Engineer: The target is the allophycocyanin alpha-B chain from Rhodophyta: MSVVSQIINQADDELRYPSSGELESLLDYFTTGDRRIRLACLLRDTEKQLISKASQLLFQAHPDYLAPGGNASGAKQRALCLRDYGWYLRLITYALIEGDAMVLEKIGLLGVRDMYNSLGVPMIGMYDAIKFLKQAAMQEIPNPQDQALIGVYFDYLAAGMV

The starting minibinder is: SNKERLIELLQIYYASEDDKEEARRENELISFLIKIGFDPAEAEDDAWFFMGYMIQLKAGEITEDQFSDKLDAMLDTVNN

Backbone model:
């Protein structure tokens, strides 16, 4: 549910107009709209580069995943890892557009955990995976205000992995 | 065509049943990608992306048209 719908639903539940604070939150959301769209396009357009860097960082930090008997030692297991990174990026773009992290919980964390069982990666490895994806994305986002705008969604997703 | 051959290689790779066969089919895919113009330094990662698209197709996560578009997008980066 977008931040717009949440504010309207809260006001309607109380049979009132949106408060001044709620209207300022809506203005902030609308004012950041062009940045949200530009960042969503950036993630989409650099997806392959971001996934490649994130997976490189992950396997450098966890070389045991690639070793014989590791959770990504097989070629299909590695391909599934890259696919899952694509899922994470797409969900981040959804949260960015809605202005709310709840889409990450409702659509993403339940589905991602079910699919992640096919890899057999420990939950701590999943946290590191999201951390490295955030790191890769931030290298493509030089503006600190843009980093802050999108960073909360990466942090929310990572917190769900522990 | 290169796309038809790529799809054949991806189907064989997807059907692999053990680690030795998977490794052999991965190497064949990587060699093919290099042959048609992919950067040798990145070809292993590119092979992993292509296999991921095949896995998504077989799982019903994407349609055949979406799969075809993903292949075209990557093939367009190396040639014509």
């Amino acid at each position: 549910m977008s931040v717009v719908s949440q504010i309207i639903n809260q006001a309607d539940d109380e049979l009132r107009y949106p408060s001044s604070g709620e209207l300022e939150s809506l203005l902030d959301y609308f004012t950041t709209g062009d940045r949200r769209i530009r960042l969503a396009c950036l993630l989409r357009d650099t997806e392959k580069q971001l996934i490649s860097k994130a997976s490189q960082l992950l396997f450098q930090a966890h070389p045991d995943y690639l070793a014989p008997g590791g959770n990504a030692s097989g070629a299909k297991q590695r391909a599934l890892c890259l696919r899952d990174y694509g899922w994470y990026l797409r969900l981040i773009t959804y949260a960015l557009i809605e202005g709310d992290a709840m889409v990450l919980e409702k659509i993403g964390l339940l589905g991602v955990r079910d699919m992640y069982n096919s890899l057999g990666v420990p939950m701590i490895g999943m946290y590191d995976a999201i951390k490295f994806l955030k790191q890769a994305a931030m290298q493509e986002i030089p503006n600190p205000q843009d980093q802050a705008l999108i960073g909360v969604y990466f942090d929310y997703l990572a917190a769900g992995m522990v | 065509s290169n796309k038809e051959r790529l799809i054949e290689l991806l189907q064989i790779y997807y059907a692999s049943e053990d680690d030795k066969e998977e490794a052999r089919r991965e190497n064949e895919l990587i060699s093919f990608l290099i042959k048609i113009g992919f950067d040798p330094a990145e070809a292993e990662d590119d092979a992993w992306f292509f296999m991921g698209y095949m896995i998504q197709l077989k799982a019903g996560e994407i349609t055949e048209d979406q799969f075809s578009d993903k292949l075209d997008a990557m093939l367009d980066t190396v040639n014509n």

Analyst: All structures and binding effects here are computed predictions, not measurements.

Engineer: What does I55→L do, in the binder's third helix?

Analyst: Predicted binding is essentially unchanged. Isoleucine only grazes target K76, A79 and L80, while leucine rests against K76 and L80. The closer fit of this similar hydrophobic side chain brings no clear benefit, so the starting design remains the parent.

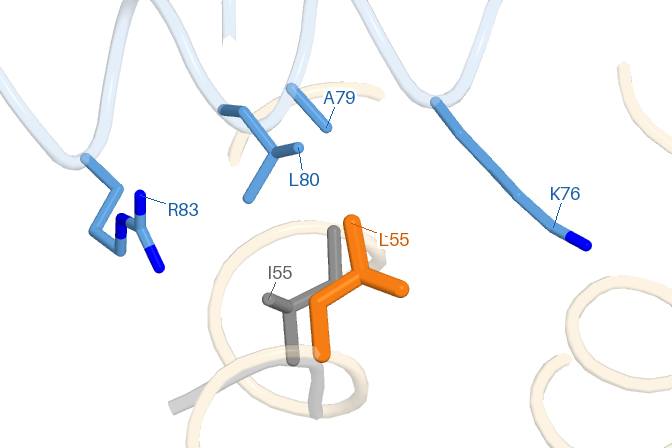
I55→L near target K76, A79, L80 and R83, with the old side chain gray, the new one orange and target residues blue. Here and below, any dashes link polar atoms that lie close in one sampled model; a bond that most other predictions lack is treated as absent in the text.

Engineer: And D46→W, in the same helix?

Analyst: That swap is expected to reduce affinity. Aspartate forms a salt bridge with target K48, whereas the tryptophan variant cannot be placed reliably on the target. Trading a charge pair for a bulky ring is a plausible cause. D46 stays.

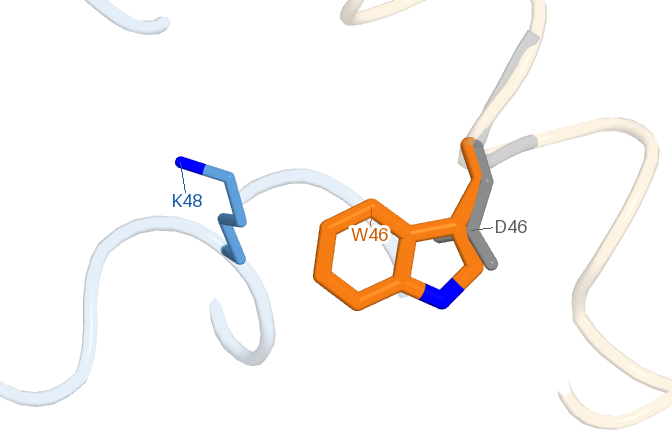
D46→W beside target K48.

Engineer: What about W48→T/M51→L, both in helix 3?

Analyst: Predicted binding is much stronger, and this variant becomes the parent. Binder W48 lies against target F59, R78 and L82; threonine gives up F59, keeps the other two and adds A79. Where methionine just brushes target A79, L51 nestles against A75, K76 and A79. Elsewhere, binder Y14 gains contact with target K76 while binder S16 loses its backbone hydrogen bond to it. Removing the large ring may let the helix seat better, but neither swap can be credited alone.

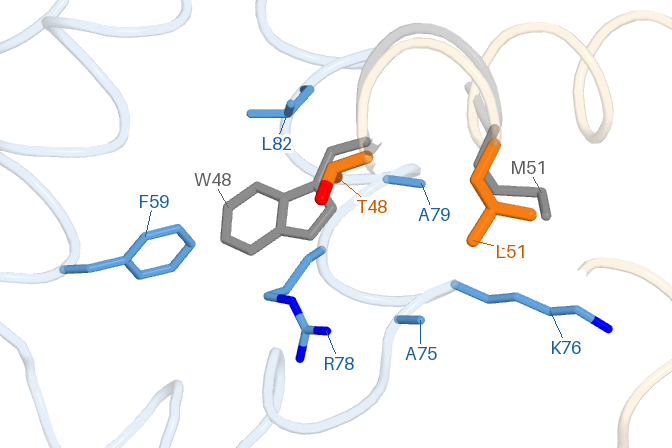
W48→T/M51→L among target F59, A75, K76, R78, A79 and L82.

Engineer: How does F49→D/Q56→Y fare, along that helix?

Analyst: It is expected to reduce affinity sharply. In the parent, binder F49 sits against target K48, I51 and L82, and binder Q56 against target R83. The variant has no dependable binding arrangement and is dropped. Putting an acid on a largely nonpolar patch is a likely problem, though the tyrosine could also contribute.

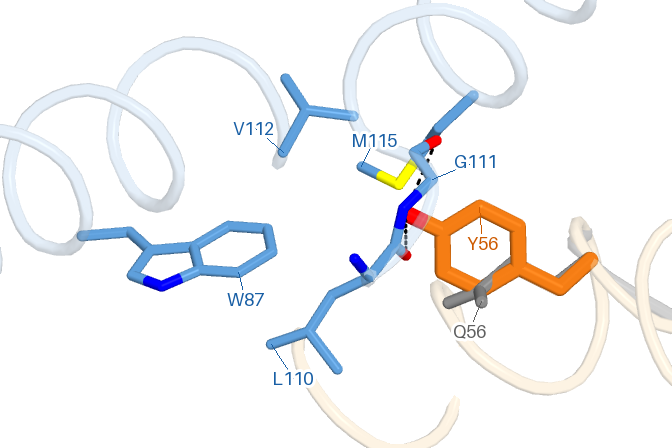
Q56→Y, with the parent overlaid on the new pose, near target W87, L110, G111, V112 and M115.

Engineer: What happens with T48→N in the binder?

Analyst: Predicted binding is much weaker. Threonine fits against target R78, A79 and L82, all of which asparagine only skims. The site seems to suit threonine's compact, methyl-bearing shape better than a more polar amide. T48 is kept.

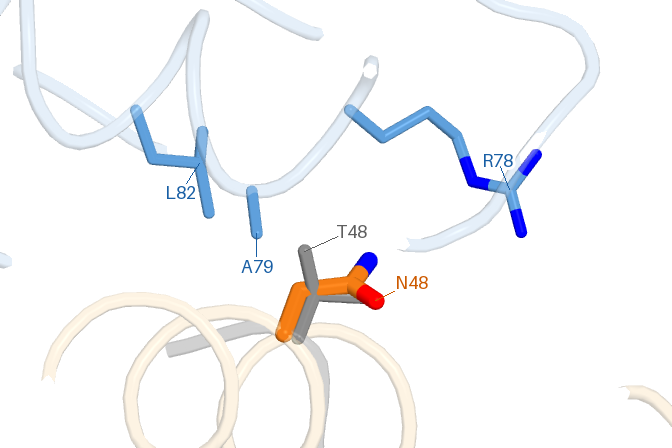
T48→N beside target R78, A79 and L82.

Engineer: Back at binder position 55, what about I55→S?

Analyst: A large loss of affinity is expected. In this parent, I55 leans on target K76, and with serine the binder's placement becomes uncertain. Since leucine is tolerated in the starting design, the position probably needs hydrophobic bulk, which can cover the carbon stretch of a lysine side chain. I55 stays.

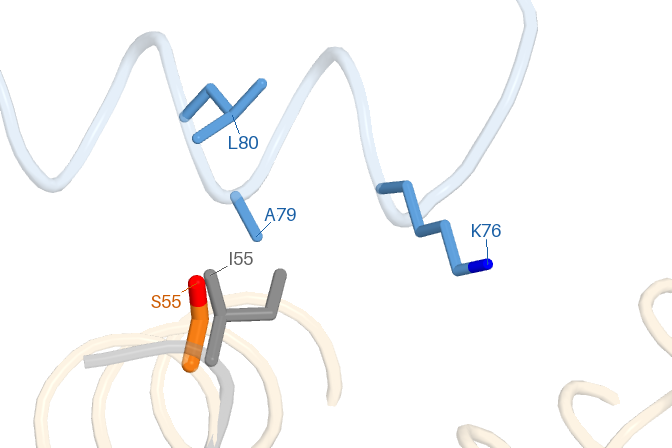
I55→S near target K76, A79 and L80.

Engineer: And F49→D by itself?

Analyst: Predicted binding is far weaker. Without the ring against target K48, I51 and L82, no reliable pose emerges. This swap is therefore damaging even without Q56→Y, presumably because it removes nonpolar contact and brings a charge that is costly to bury. The parent keeps F49.

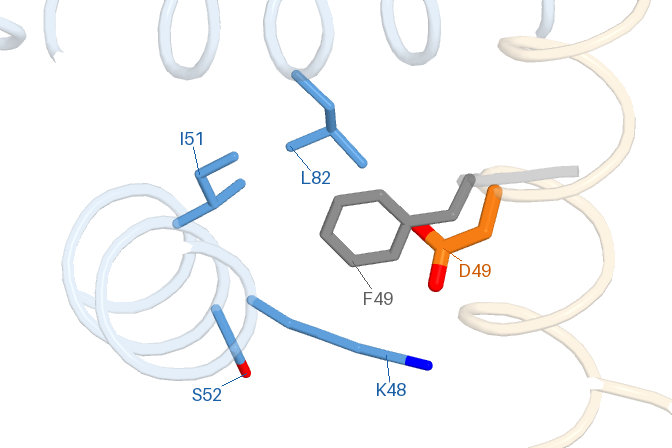
F49→D among target K48, I51, S52 and L82.

Engineer: What about F49→L/E61→N, which also changes the loop after helix 3?

Analyst: This pair is expected to reduce affinity greatly, so it is set aside. Leucine still meets target K48 and L82 but misses I51. Asparagine loses the salt bridge from binder E61 to target R83 and hardly reaches that residue. Target K48 gains a salt bridge with binder E42 but loses contact with binder M74. Either swap, or both, could be responsible.

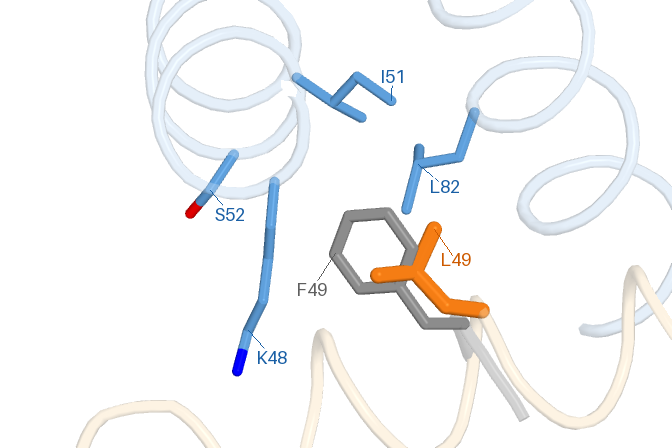
F49→L among target K48, I51, S52 and L82.

Engineer: What does D45→I do, earlier in helix 3?

Analyst: It is expected to enhance affinity, and the variant becomes the parent. Aspartate scarcely reaches target S52, whereas isoleucine settles against S52 and L82. The gain may come from fuller contact, from removing a short acidic side chain, or from both.

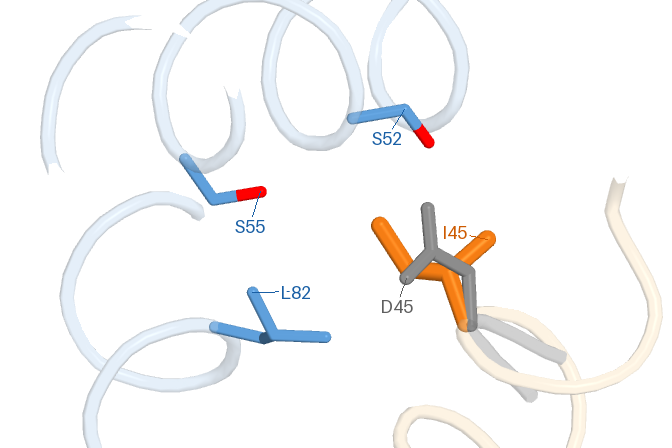
D45→I near target S52, S55 and L82.

Engineer: In the binder's second helix, how does E22→D/E26→R do?

Analyst: Predicted binding is weaker. Binder E22 touches target A75 and hydrogen bonds to its backbone, while aspartate, one carbon shorter, makes only glancing contact. At binder position 26, a salt bridge to target R78 gives way to two positive charges close together. Both changes look unfavorable, though their shares are unresolved. Both glutamates stay.

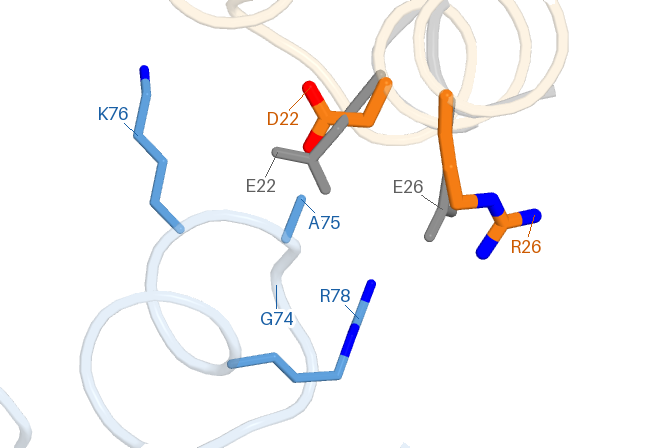
E22→D/E26→R near target G74, A75, K76 and R78.

Engineer: And T48→V, in helix 3?

Analyst: Modelled binding weakens, so T48 remains. Valine has nearly threonine's shape and meets the same target residues, R78, A79 and L82, so the contacts do not explain the loss. The hydroxyl may matter, although asparagine's result suggests that polarity alone is not enough.

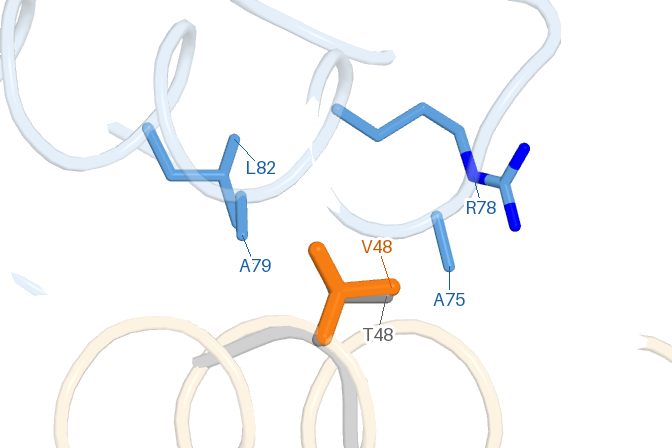
T48→V beside target A75, R78, A79 and L82.

Engineer: What comes of E26→F/I45→Q, across helices 2 and 3?

Analyst: The pair is expected to reduce affinity and is not kept. Phenylalanine touches target A75 but forfeits the salt bridge to R78. Glutamine keeps target S52 and hydrogen bonds to S55, but loses L82.

Other contacts rearrange too. Binder Y13 shifts from target A75 to K76, binder Y14 loses its hold on K76, and binder E22 and E44 gain salt bridges to target K76 and R78, respectively. The gains apparently fail to cover the losses, and neither swap can be singled out.

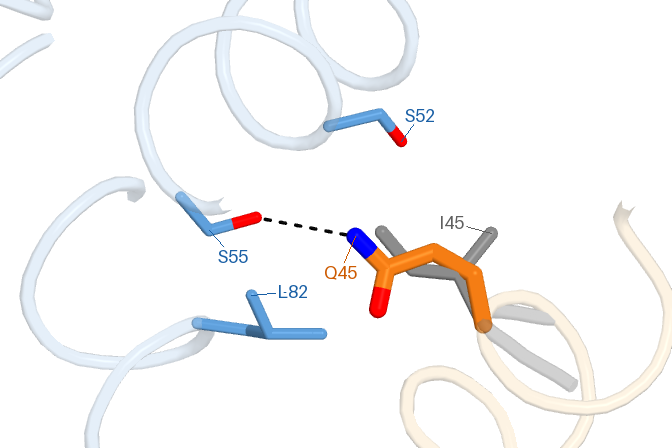
I45→Q near target S52, S55 and L82.

Engineer: What about Y13→L, in the binder's first helix?

Analyst: Predicted binding is stronger, making this the new parent. Tyrosine rests on target A75, while L13 instead makes a backbone hydrogen bond to target K76. Binder S16, in the following loop, gains hydrogen bonds to K76, including through the backbone. Binder E22 now meets target G74, though binder Y14 no longer nestles against K76. The smaller side chain may help indirectly, letting the end of the helix settle around that lysine.

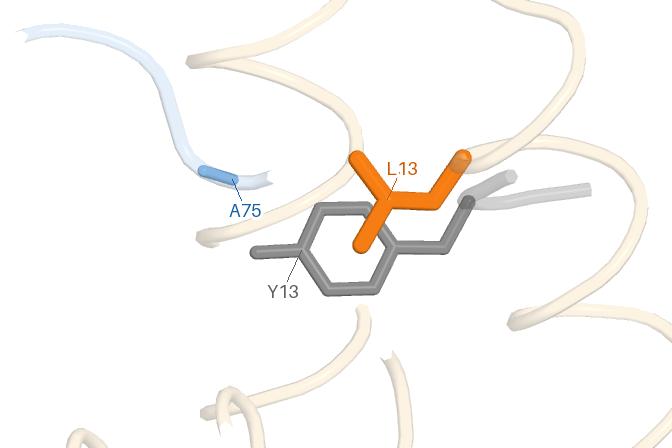
Y13→L beside target A75.

Engineer: How does E26→R do alone?

Analyst: Affinity is expected to fall. Arginine preserves contact with target A75, but replaces the salt bridge to target R78 with a like charge nearby. Binder L13 and S16 also each lose a hydrogen bond to target K76. Together with the paired swaps at this position, this points to a preference for an acid. E26 stays.

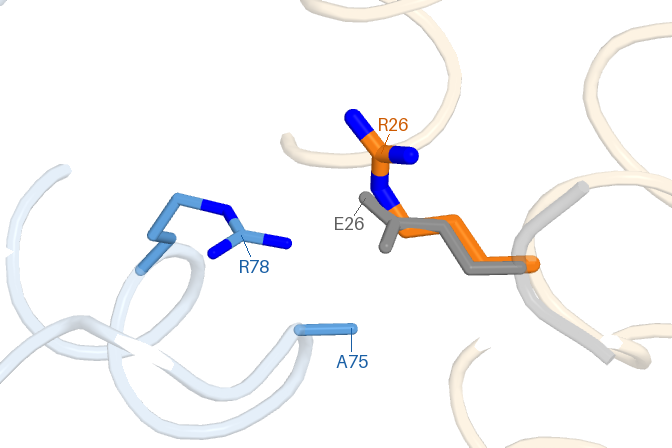
E26→R beside target A75 and R78.

Engineer: And L13→D, in helix 1?

Analyst: Predicted binding is much weaker. Aspartate finds no stable target contact, and the hydrogen bonds from binder L13, Y14 and S16 to target K76 all disappear. Binder E22 gains one to the K76 backbone, apparently too little to compensate. An acid near a lysine might look attractive, but here it seems to disturb the local backbone arrangement. L13 is retained.

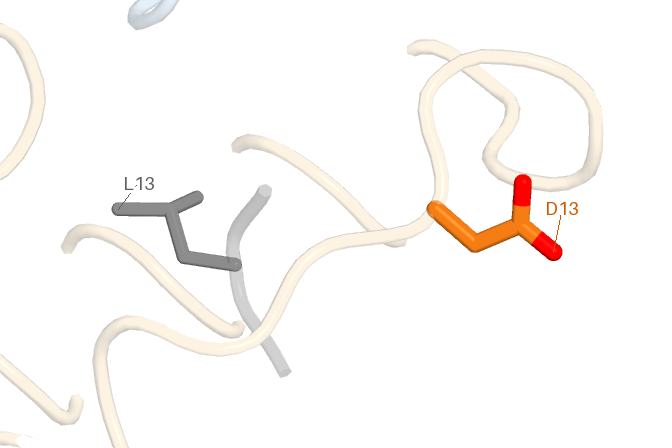
L13→D, with the parent overlaid on the new pose and no target residue close enough to draw.

Engineer: What does I45→R do, in helix 3?

Analyst: Expected affinity is about the same, so the parent keeps I45. Both side chains lie against target S52, and the variant adds a salt bridge from binder E44 to target R78. The position evidently need not be strictly hydrophobic; arginine's carbon chain may stand in for isoleucine.

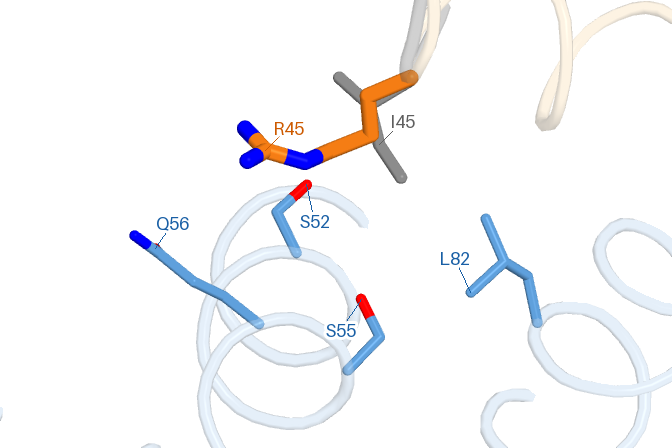
I45→R near target S52, S55, Q56 and L82.

Engineer: What about L51→R, further along that helix?

Analyst: Predicted binding is far weaker. Binder L51 fits against target A75, K76 and A79, while the arginine variant has no trustworthy placement. Two alanines and a lysine probably offer a poor home for a long, positively charged side chain. The parent keeps L51.

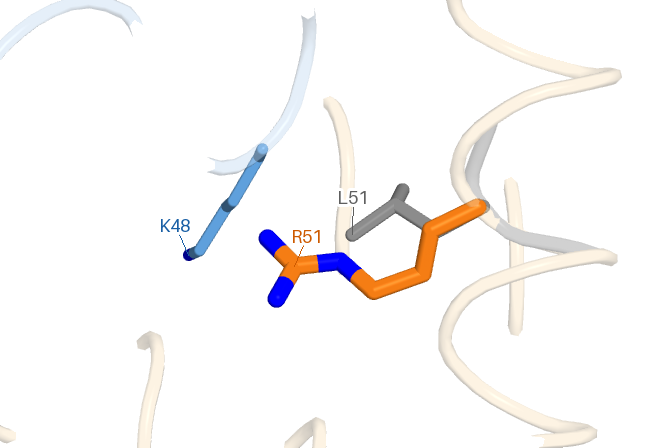
L51→R, with the parent overlaid on the new pose, near target K48.

Engineer: And M74→Q, in the binder's fourth helix?

Analyst: Predicted binding holds level. Glutamine keeps methionine's contact with target K48 and adds a hydrogen bond to it. That bond may merely replace one with water, giving little net gain. M74 stays.

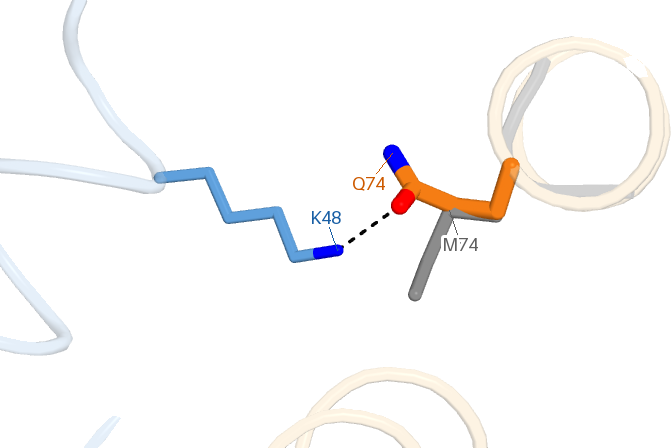
M74→Q beside target K48.

Engineer: Which design comes out best overall?

Analyst: The one carrying Y13→L/D45→I/W48→T/M51→L, whose predicted binding is much stronger than the starting design's, with a confidently modelled interface. Its sequence is: SNKERLIELLQILYASEDDKEEARRENELISFLIKIGFDPAEAEIDATFFLGYMIQLKAGEITEDQFSDKLDAMLDTVNN

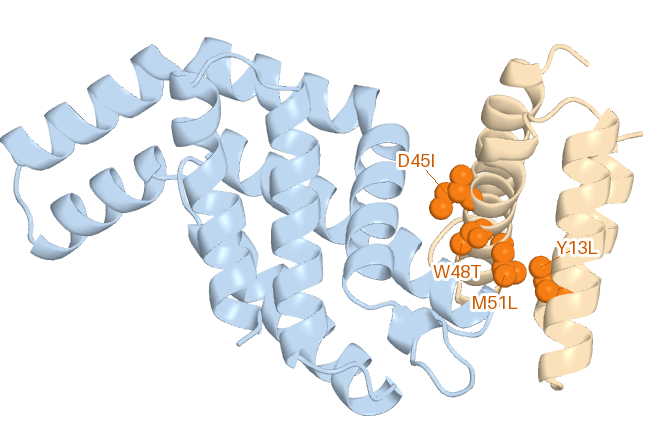
The whole final complex, with the target pale blue, the binder pale orange and the side chains that differ from the start as orange spheres.

Engineer: What does this target want from a binder?

Analyst: The predictions favor a closely fitting, largely nonpolar face on binder helix 3. F49 covers target K48, I51 and L82, L51 fits against target A75, K76 and A79, and position 55 supplies hydrophobic bulk beside K76. Binder position 48 does better with threonine than valine or asparagine, while position 45 accepts isoleucine or arginine against target S52.

Around that face, they favor acids opposite the target's positive charges: binder E26 with R78, D46 with K48 and, less certainly, E61 with R83. Leucine at binder position 13 appears to help nearby backbone groups hold target K76, and binder position 74 takes methionine or glutamine equally well.

They disfavor aspartate at binder position 13 or 49, arginine at 26 or 51, serine at 55 and tryptophan at 46. An extra hydrogen bond or salt bridge does not by itself promise stronger predicted binding.